The target is the small subunit of molybdopterin converting factor from Acinetobacter, a sulfur carrier in molybdenum cofactor synthesis.

Target sequence: MSEIRFEFYGRLASLADRPSIDLATTFPIRLQDALTHLAEQLPQIHDNLERCACAVGDQLVHRDLMIHEQMTIALLPPVTGG

The binder is an antibody Fv, starting from: VH: EVKLEESGGGLVQPGGSMKLSCVASGIDLSKEGVSWVRQSPEKGLEWVAEINDKVEEYATHYAASVKGRFTISRDDSKSSVYLQMNNLRPEDTGIYYCTTLHYPFIYFKYWGQGTSLTVSS VL: DIVLTQSPASLAVSLGQRATISCRASESASYKRFKFMNWFQQRPGQPPKLLIYAVSNLYSGVPARFSGSGSGTDFSLNIHPMEEDDTAMYFCQQMTFEGVTFGGGTKLEIK

This is the structural model for those sequences.
């Protein structure tokens, strides 16, 4: 009910050992604060979470985004080429 | 003020070697990825190589046209990145820029002035 | 490999008018559904300078007359109103897991 879904892209999925996670929270919440809570649950990816971009649908969003209801946030790590 | 300064370019014969340097000031380069991008009239802007920081495990990547011939490296204690270029070809001729990858997606945020490389007999 | 095709190759625009530069990607980008299209300005004798990142975000210090838009495989840079200082080369650039590519450039000048 009161949750945010985070989808892990690229190497974040393997580092997190999962494709996604649901974060239980109360609304409204700032995206940055939600990411802080996520990092507490998954400390092994803390530094990687600080380096990723965030998107809703196909649009990048700033971490100052206020989240008022359940939504899905894509977490996009830096592109490592090759 | 952020400043990137390339050096080490010049004239070299085909098959030769050259090492480019990039020194940064006004920025903590150890928290940036760094790329070399070259520019020529015939090919325009062409990404050459990248080296990432510690969080990204210092991963390196190369354009297919230079893989096996070029090696990118960094020395964060000297705020420097290097491009060792071996077995140079005329098509490697151009202006070589170092530029930063400001994580996560402000890529090529800062550029140096470039250093010129000419590979010619 | 994603090829970026810019059009037109050269454009002359009257002072105060709108300049529109197009960039088409040869395929939908990696990072799954996301495209990280950037735009650069290069004045003669100078390195490229970042204008727009992530399709539509104006880089700090860039005048508001510059804007970026697009989705899928089609992206554009708009300059309105055109000013004399805007005479330069303009490049699009994409980044994906398959690497980094630049468009071929568009020369923009005052008509």
């Amino acid at each position: 009910m009161s949750e945010i879904r985070f989808e892990f892209y690229g190497r974040l999925a393997s580092l997190a050992d999962r494709p996604s996670i649901d974060l239980a929270t109360t609304f409204p919440i700032r995206l940055q604060d939600a990411l802080t809570h996520l990092a507490e649950q998954l400390p092994q990816i803390h530094d990687n979470l600080e380096r990723c971009a965030c998107a809703v649908g196909d649009q990048l969003v700033h971490r100052d985004l206020m989240i008022h209801e359940q939504m899905t946030i894509a977490l996009l790590p830096p592109v490592t080429g090759g | 003020e952020v400043k990137l300064e390339e050096s080490g370019g010049g004239l070299v014969q085909p098959g030769g070697s050259m090492k480019l340097s990039c020194v940064a000031s006004g920025i903590d380069l150890s928290k940036e990825g760094v790329s070399w991008v070259r520019q020529s009239p015939e090919k325009g802007l062409e990404w050459v190589a990248e080296i990432n920081d510690k969080v990204e495990e210092y991963a390196t990547h190369y354009a297919a046209s230079v893989k096996g011939r070029f090696t990118i490296s960094r020395d964060d204690s000297k705020s420097s990145v290097y491009l060792q270029m071996n077995n140079l070809r005329p098509e490697d001729t151009g202006i070589y820029y170092c530029t930063t990858l400001h994580y996560p997606f402000i890529y090529f945020k800062y550029w140096g002035q470039g250093t010129s490389l000419t590979v010619s007999s | 490999d994603i090829v970026l095709t810019q059009s037109p190759a050269s454009l002359a625009v009257s002072l105060g008018q709108r300049a529109t530069i197009s960039c088409r990607a040869s395929e939908s980008a990696s990072y799954k559904r996301f495209k990280f299209m950037n735009w650069f300005q290069q004045r003669p004798g100078q390195p490229p300078k970042l204008l727009i990142y992530a399709v539509s975000n104006l880089y700090s210090g860039v005048p508001a007359r510059f804007s970026g838009s697009g989705s899928g495989t089609d992206f554009s840079l708009n300059i309105h109103p055109m000013e004399e200082d805007d005479t330069a080369m303009y490049f699009c650039q994409q980044m994906t897991f398959e690497g980094v590519t630049f468009g071929g450039g568009t020369k923009l000048e005052i008509k």

The site includes R11 and R51, a largely nonpolar patch around A53, A55, L60 and L76, and the C-terminal tail, P77 to G82. Binder residues carry H: or L: for the heavy or light chain, numbered sequentially along each; unprefixed residues are the target's. All structures and binding effects here are computed, not measured. Each round modifies the incumbent, the best design so far.

## Round 1: CDR-L1

L:Y31->F/L:K32->N changes a tyrosine resting on L76 and a lysine with no steady contact. Predicted affinity is essentially unchanged, so the incumbent stays. L:F31 shifts to V79 and L:N32 meets Y9, apparently an even trade.

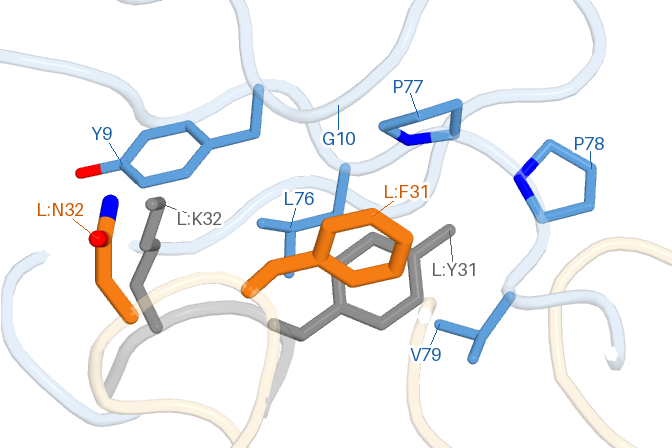
L:Y31->F/L:K32->N near Y9, L76 and V79, with old side chains gray, new ones orange and target residues blue. Each close-up shows one of several predicted models, with close polar atoms joined by dashes; a bond that most other predictions lack is treated as absent in the text.

## Round 2: CDR-H2 and CDR-H3

H:E57->D/H:Y103->H shortens an acid paired with R11 and replaces a ring lying against R51 and P78. The variant is predicted to bind worse and is dropped. Its pose is too uncertain to read contacts from, leaving the cause open.

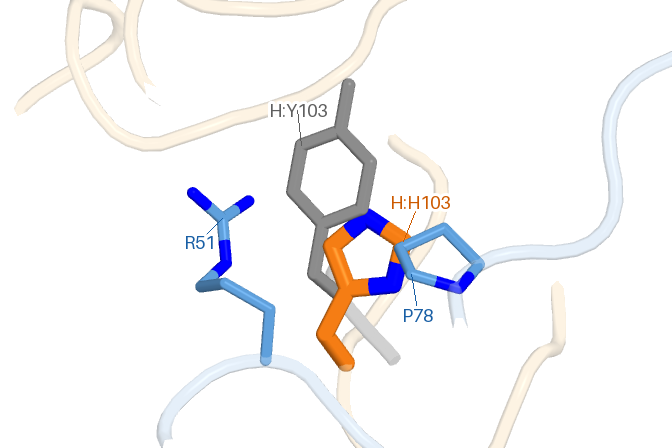
H:Y103->H beside R51 and P78.

## Round 3: CDR-H2 acids

H:E50->A/H:D53->Y replaces a hydrogen-bond partner of the G81 backbone and a salt-bridge partner of R51. Predicted affinity decreases sharply, and the incumbent stands. No reliable pose emerges, although neither new side chain could reproduce its predecessor's interaction.

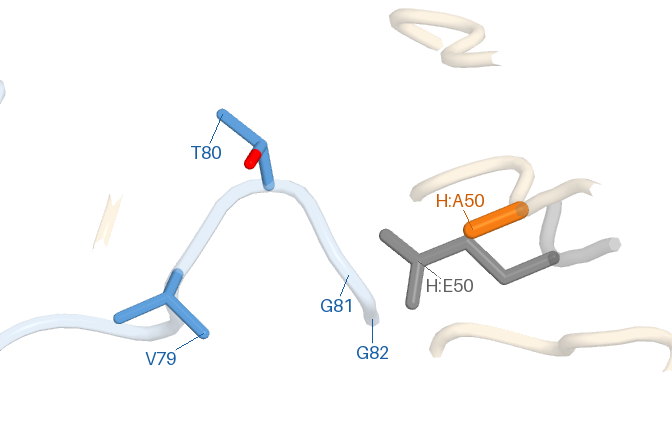
H:E50->A beside tail residues V79 to G82.

## Round 4: CDR-H3

In H:P104->Q/H:I106->S, the proline sits against R51, C52 and A53, while the isoleucine has no stable partner. Predicted affinity increases, making this the incumbent. H:Q104 hydrogen-bonds to the backbone of target E50 and R51 and reaches R63; H:S106 bonds to the V79 backbone. Removing proline frees a backbone NH and may relax the loop, but either substitution could be responsible.

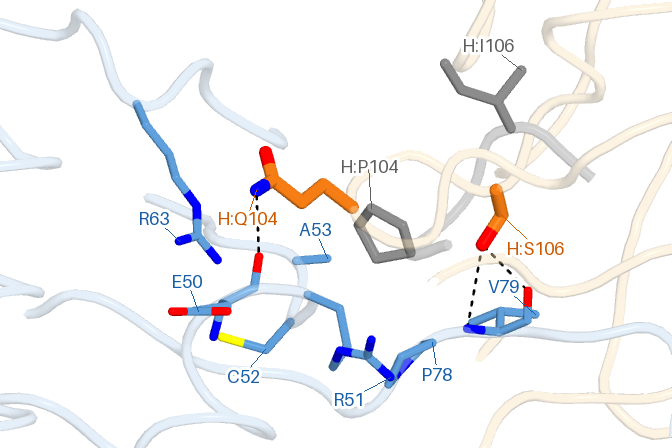
H:P104->Q/H:I106->S near target E50, R51, R63 and V79.

## Round 5: CDR-H2 and CDR-L3

H:D53->F/L:F97->L alters the aspartate paired with R51 and a ring touching P78, V79 and G82. The pair is computed to be strongly unfavorable and is discarded. H:F53 still lies against R51 but cannot offset its charge, H:E56 also loses its bridge to R51, and L:L97 only grazes V79. Lost charge pairing is a plausible cause.

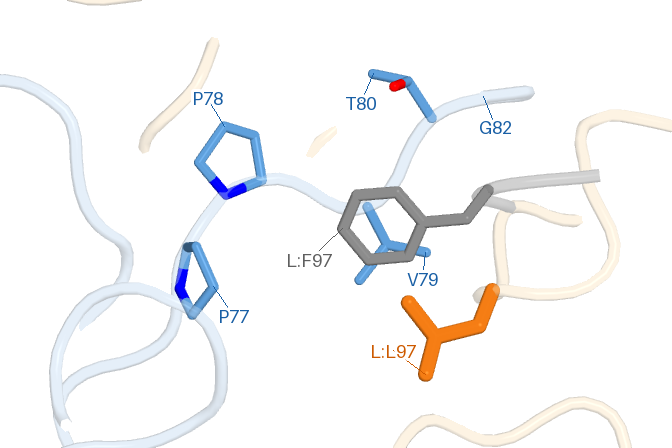
L:F97->L near P78, V79 and G82.

## Round 6: Light-chain phenylalanines

L:F36->V/L:F97->Y changes the ring on L60 and V79, along with that same tail-contacting ring. Predicted binding holds about level, and the incumbent remains. L:V36 loses steady contact and L:Y97 scarcely reaches V79. This packing therefore seems dispensable, which points toward H:D53 as the explanation for round 5.

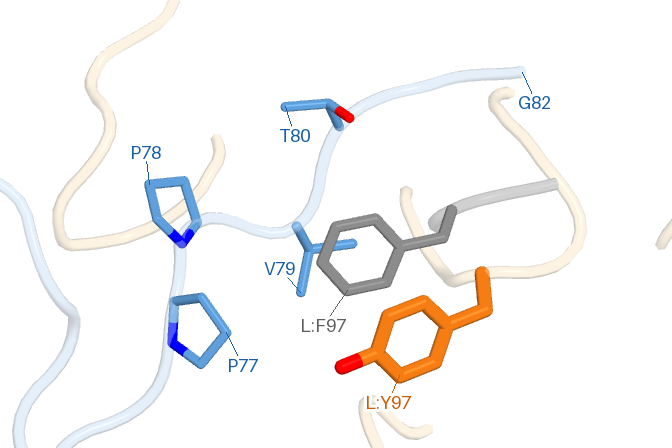
L:F97->Y near P78, V79 and G82.

## Round 7: CDR-H3 and CDR-L3

H:Y103->I/L:G99->Q replaces the tyrosine on R51, P78 and T80, and a glycine brushing G81. This design is predicted to bind much worse and is set aside. H:I103 touches R51, C52 and P78, L:Q99 skims the tail, and H:E50 loses its hydrogen bonds to T80 and G81. The missing ring or crowding by glutamine may disturb the tail.

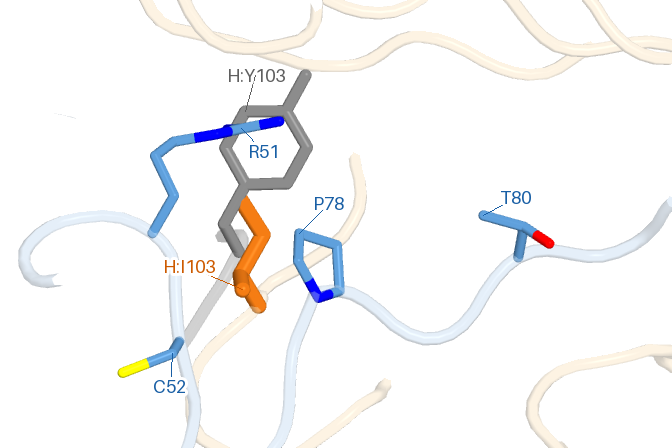
H:Y103->I among R51, C52, P78 and T80.

## Round 8: Heavy-chain amides

H:N52->K/H:Q104->L changes an asparagine that just reaches T80 and the glutamine bonded to the backbone of target E50 and R51. Predicted affinity hardly moves, so neither is kept. H:K52 bonds to the V79 backbone, while H:L104 packs against R51, C52 and R63. Either glutamine's hydrogen bonds are replaceable or the lysine compensates.

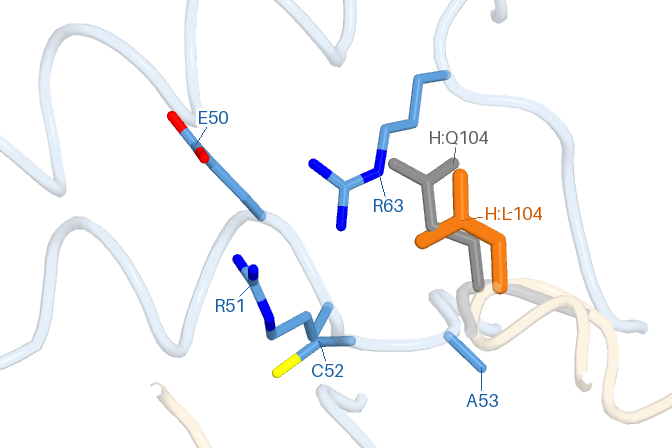
H:Q104->L near R51, C52 and R63.

## Round 9: Around the tail

H:L101->Y/L:F36->Y modifies a leucine against T80 and the ring on L60 and V79. The result is computed to be unfavorable and is not retained. H:Y101 bonds to the V79 backbone and L:Y36 keeps its partners, but H:S106, L:M95 and L:F97 lose packing against the tail. Added bulk may displace it.

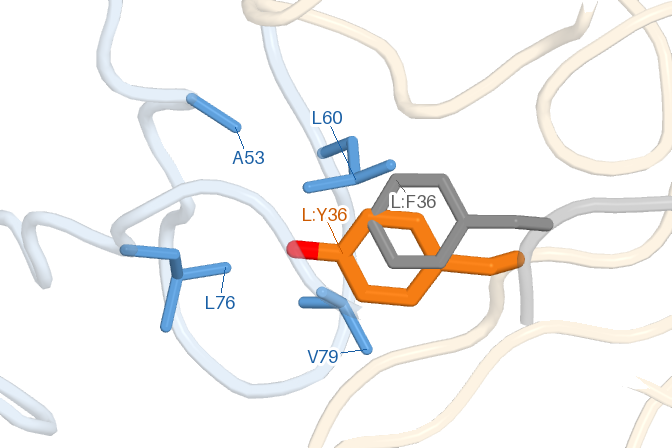
L:F36->Y beside L60 and V79.

## Round 10: CDR-H2 and the light framework

H:E56->D/L:Y53->Q shortens an acid that bridges R11 and R51 and touches P78, and replaces a tyrosine grazing H62. Predicted affinity decreases steeply; the incumbent is unchanged. H:D56 preserves the salt bridges but misses P78, L:Q53 has no steady contact, and backbone bonds to R11 and V79 disappear elsewhere. Reach may matter alongside charge, though the lost tyrosine could also be the cause.

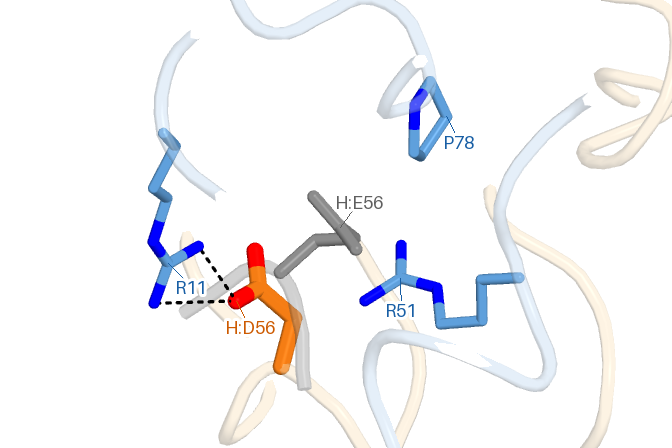
H:E56->D with R11, R51 and P78.

## Round 11: CDR-L1 and CDR-L3

L:K32->Y/L:T96->S replaces the lysine lacking a steady partner and a threonine lightly touching V79 through G82. The variant is predicted to bind better and becomes the incumbent. L:Y32 packs against Y9 and L76 and bonds to the G10 backbone, while L:S96 only brushes V79. Neighboring L:Y31 gains backbone bonds to P77 and P78. The new ring, offering both nonpolar surface and a hydroxyl, is the likelier contributor but is not tested alone.

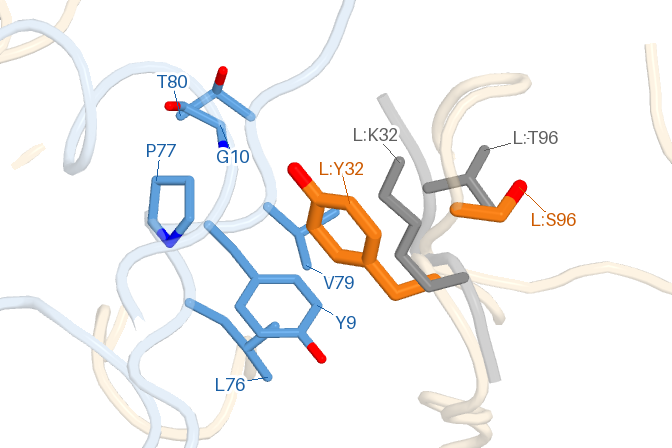
L:K32->Y/L:T96->S near Y9, G10, L76 and V79.

## Round 12: CDR-L1 rings

L:Y32->T/L:F34->Y changes that tyrosine on Y9, G10 and L76, plus a phenylalanine covering A55, D58, Q59, L60 and L76. Predicted affinity decreases, so both are dropped. L:Y34 retains most of its packing and bonds to the G57 backbone, but L:T32 loses contact and L:Y31 loses its backbone bonds. Threonine, like the earlier asparagine, probably cannot fill the ring's place.

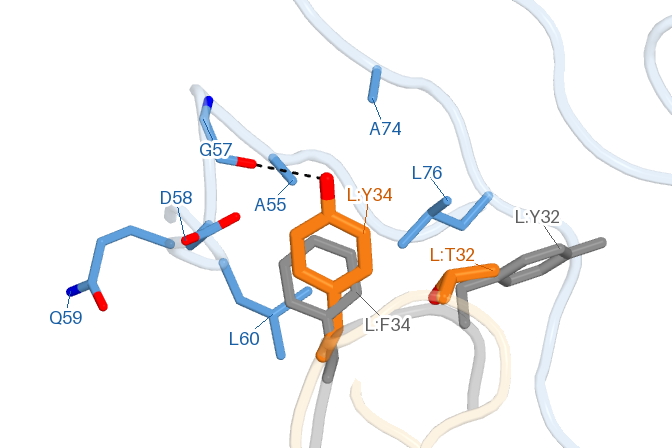
L:Y32->T/L:F34->Y near A55, G57, L60 and L76.

## Round 13: Position 53 in each chain

H:D53->Q/L:Y53->Q replaces the acid paired with R51 and the tyrosine now hydrogen-bonded to H62. Much worse binding is predicted, and the incumbent holds. H:Q53 only grazes R51, and L:Q53 leaves H62 to brush L60. Aromatic and polar replacements for H:D53 alike accompany large predicted losses, suggesting that its charge matters. However, L:Y53->Q also features in round 10 and may share the blame.

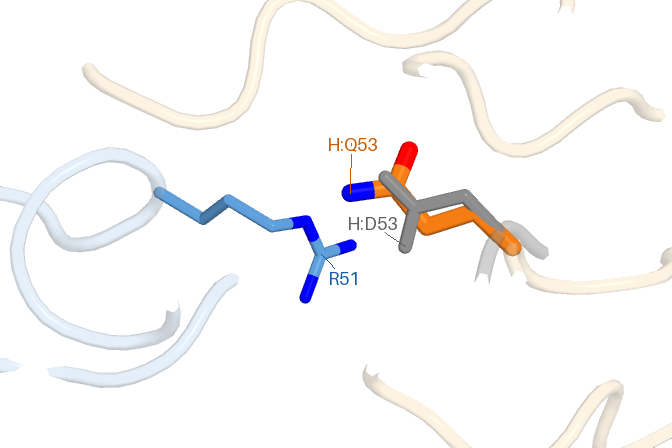
H:D53->Q facing R51.

## Round 14: The third loops

H:F105->W/L:M95->H changes a ring on L60 and H62 and a methionine marginally touching V79. The pair is computed to be favorable and takes over as incumbent. H:W105 extends across V61 as well, L:H95 packs against V79 and bonds to its backbone, and H:E56 regains its bridge to R51. Broader coverage and the added hydrogen bond may both help.

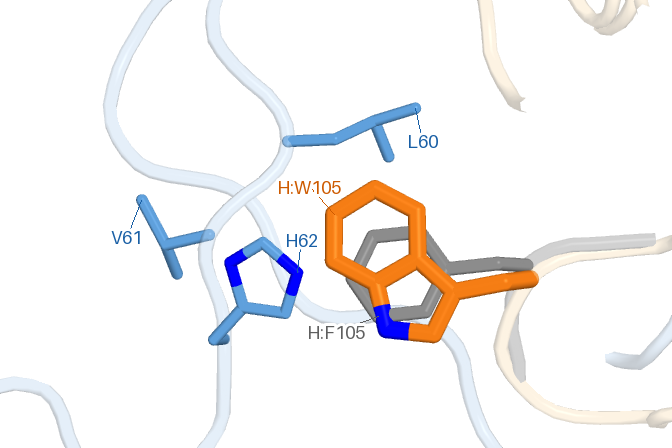
H:F105->W against L60, V61 and H62.

## Round 15: CDR-H3 and CDR-L1

H:W105->F/L:S30->A reverts the tryptophan spanning L60 to H62 and alters a serine with no steady contact. Predicted affinity decreases, and the tryptophan design stays. H:F105 misses V61, and the H:E56 bridge to R51 disappears. Since L:A30 also lacks contact, the smaller ring probably explains the decline.

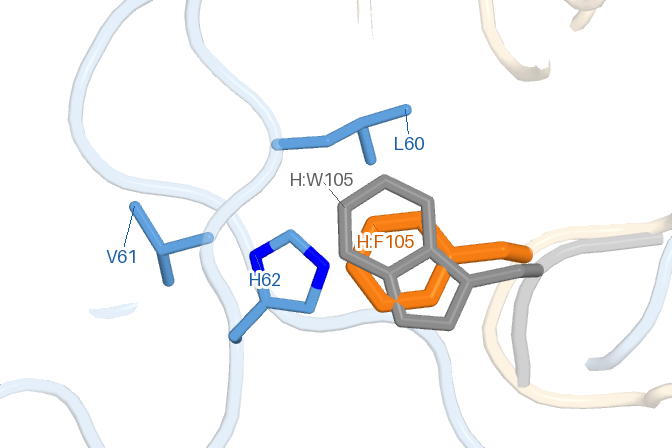
H:W105->F against L60, V61 and H62.

## Round 16: CDR-H2 and CDR-L2

H:V55->L/L:N57->F enlarges a valine that touches D47, N48 and R51 and bonds to R11 through its backbone, and replaces an asparagine skimming H62. Predicted binding is about the same, leaving the incumbent in place. H:L55 keeps the packing but loses that bond, L:F57 reaches L60, and H:E56 loses its R11 bridge. Gains and losses may cancel.

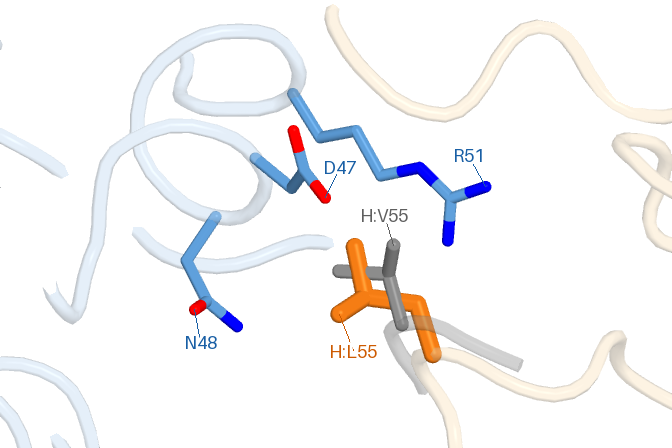
H:V55->L near D47, N48 and R51.

## The resulting design

The best design comes from round 14 and carries H:P104->Q/H:F105->W/H:I106->S/L:K32->Y/L:M95->H/L:T96->S. It is predicted to bind far better than the start, with a confidently modelled interface.

Final sequence: VH: EVKLEESGGGLVQPGGSMKLSCVASGIDLSKEGVSWVRQSPEKGLEWVAEINDKVEEYATHYAASVKGRFTISRDDSKSSVYLQMNNLRPEDTGIYYCTTLHYQWSYFKYWGQGTSLTVSS VL: DIVLTQSPASLAVSLGQRATISCRASESASYYRFKFMNWFQQRPGQPPKLLIYAVSNLYSGVPARFSGSGSGTDFSLNIHPMEEDDTAMYFCQQHSFEGVTFGGGTKLEIK

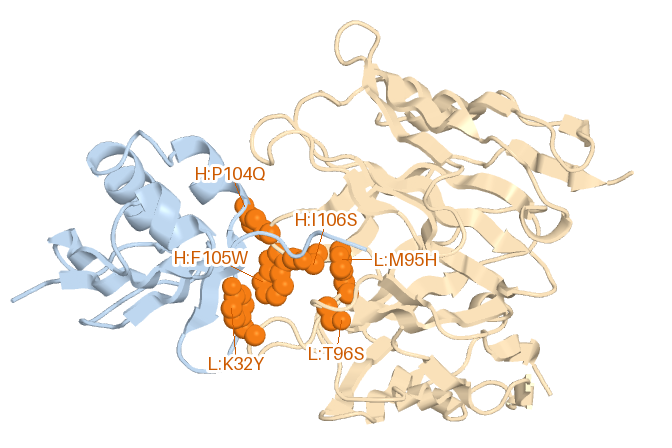
The final complex, with the target pale blue, the binder pale orange and side chains differing from the start as orange spheres.

## What this target wants

The predictions favor acids facing R11 and R51, especially H:D53, with full-length glutamates at H:E56 and H:E57. They favor large aromatic side chains on the exposed surfaces: H:W105 across L60 to H62, L:Y32 on Y9 and L76, and H:Y103 against R51 and P78, with L:F34 retained on the nonpolar patch. The tail offers backbone hydrogen bonds, taken up by H:E50, L:Y31 and L:H95. Glutamine or leucine can serve at H:104.

Because every round pairs substitutions, these assignments are inferences. The predictions argue against neutralizing or shortening the CDR-H2 acids, shrinking those large rings, replacing L:Y53, or adding bulk beside the tail at H:L101 or L:G99.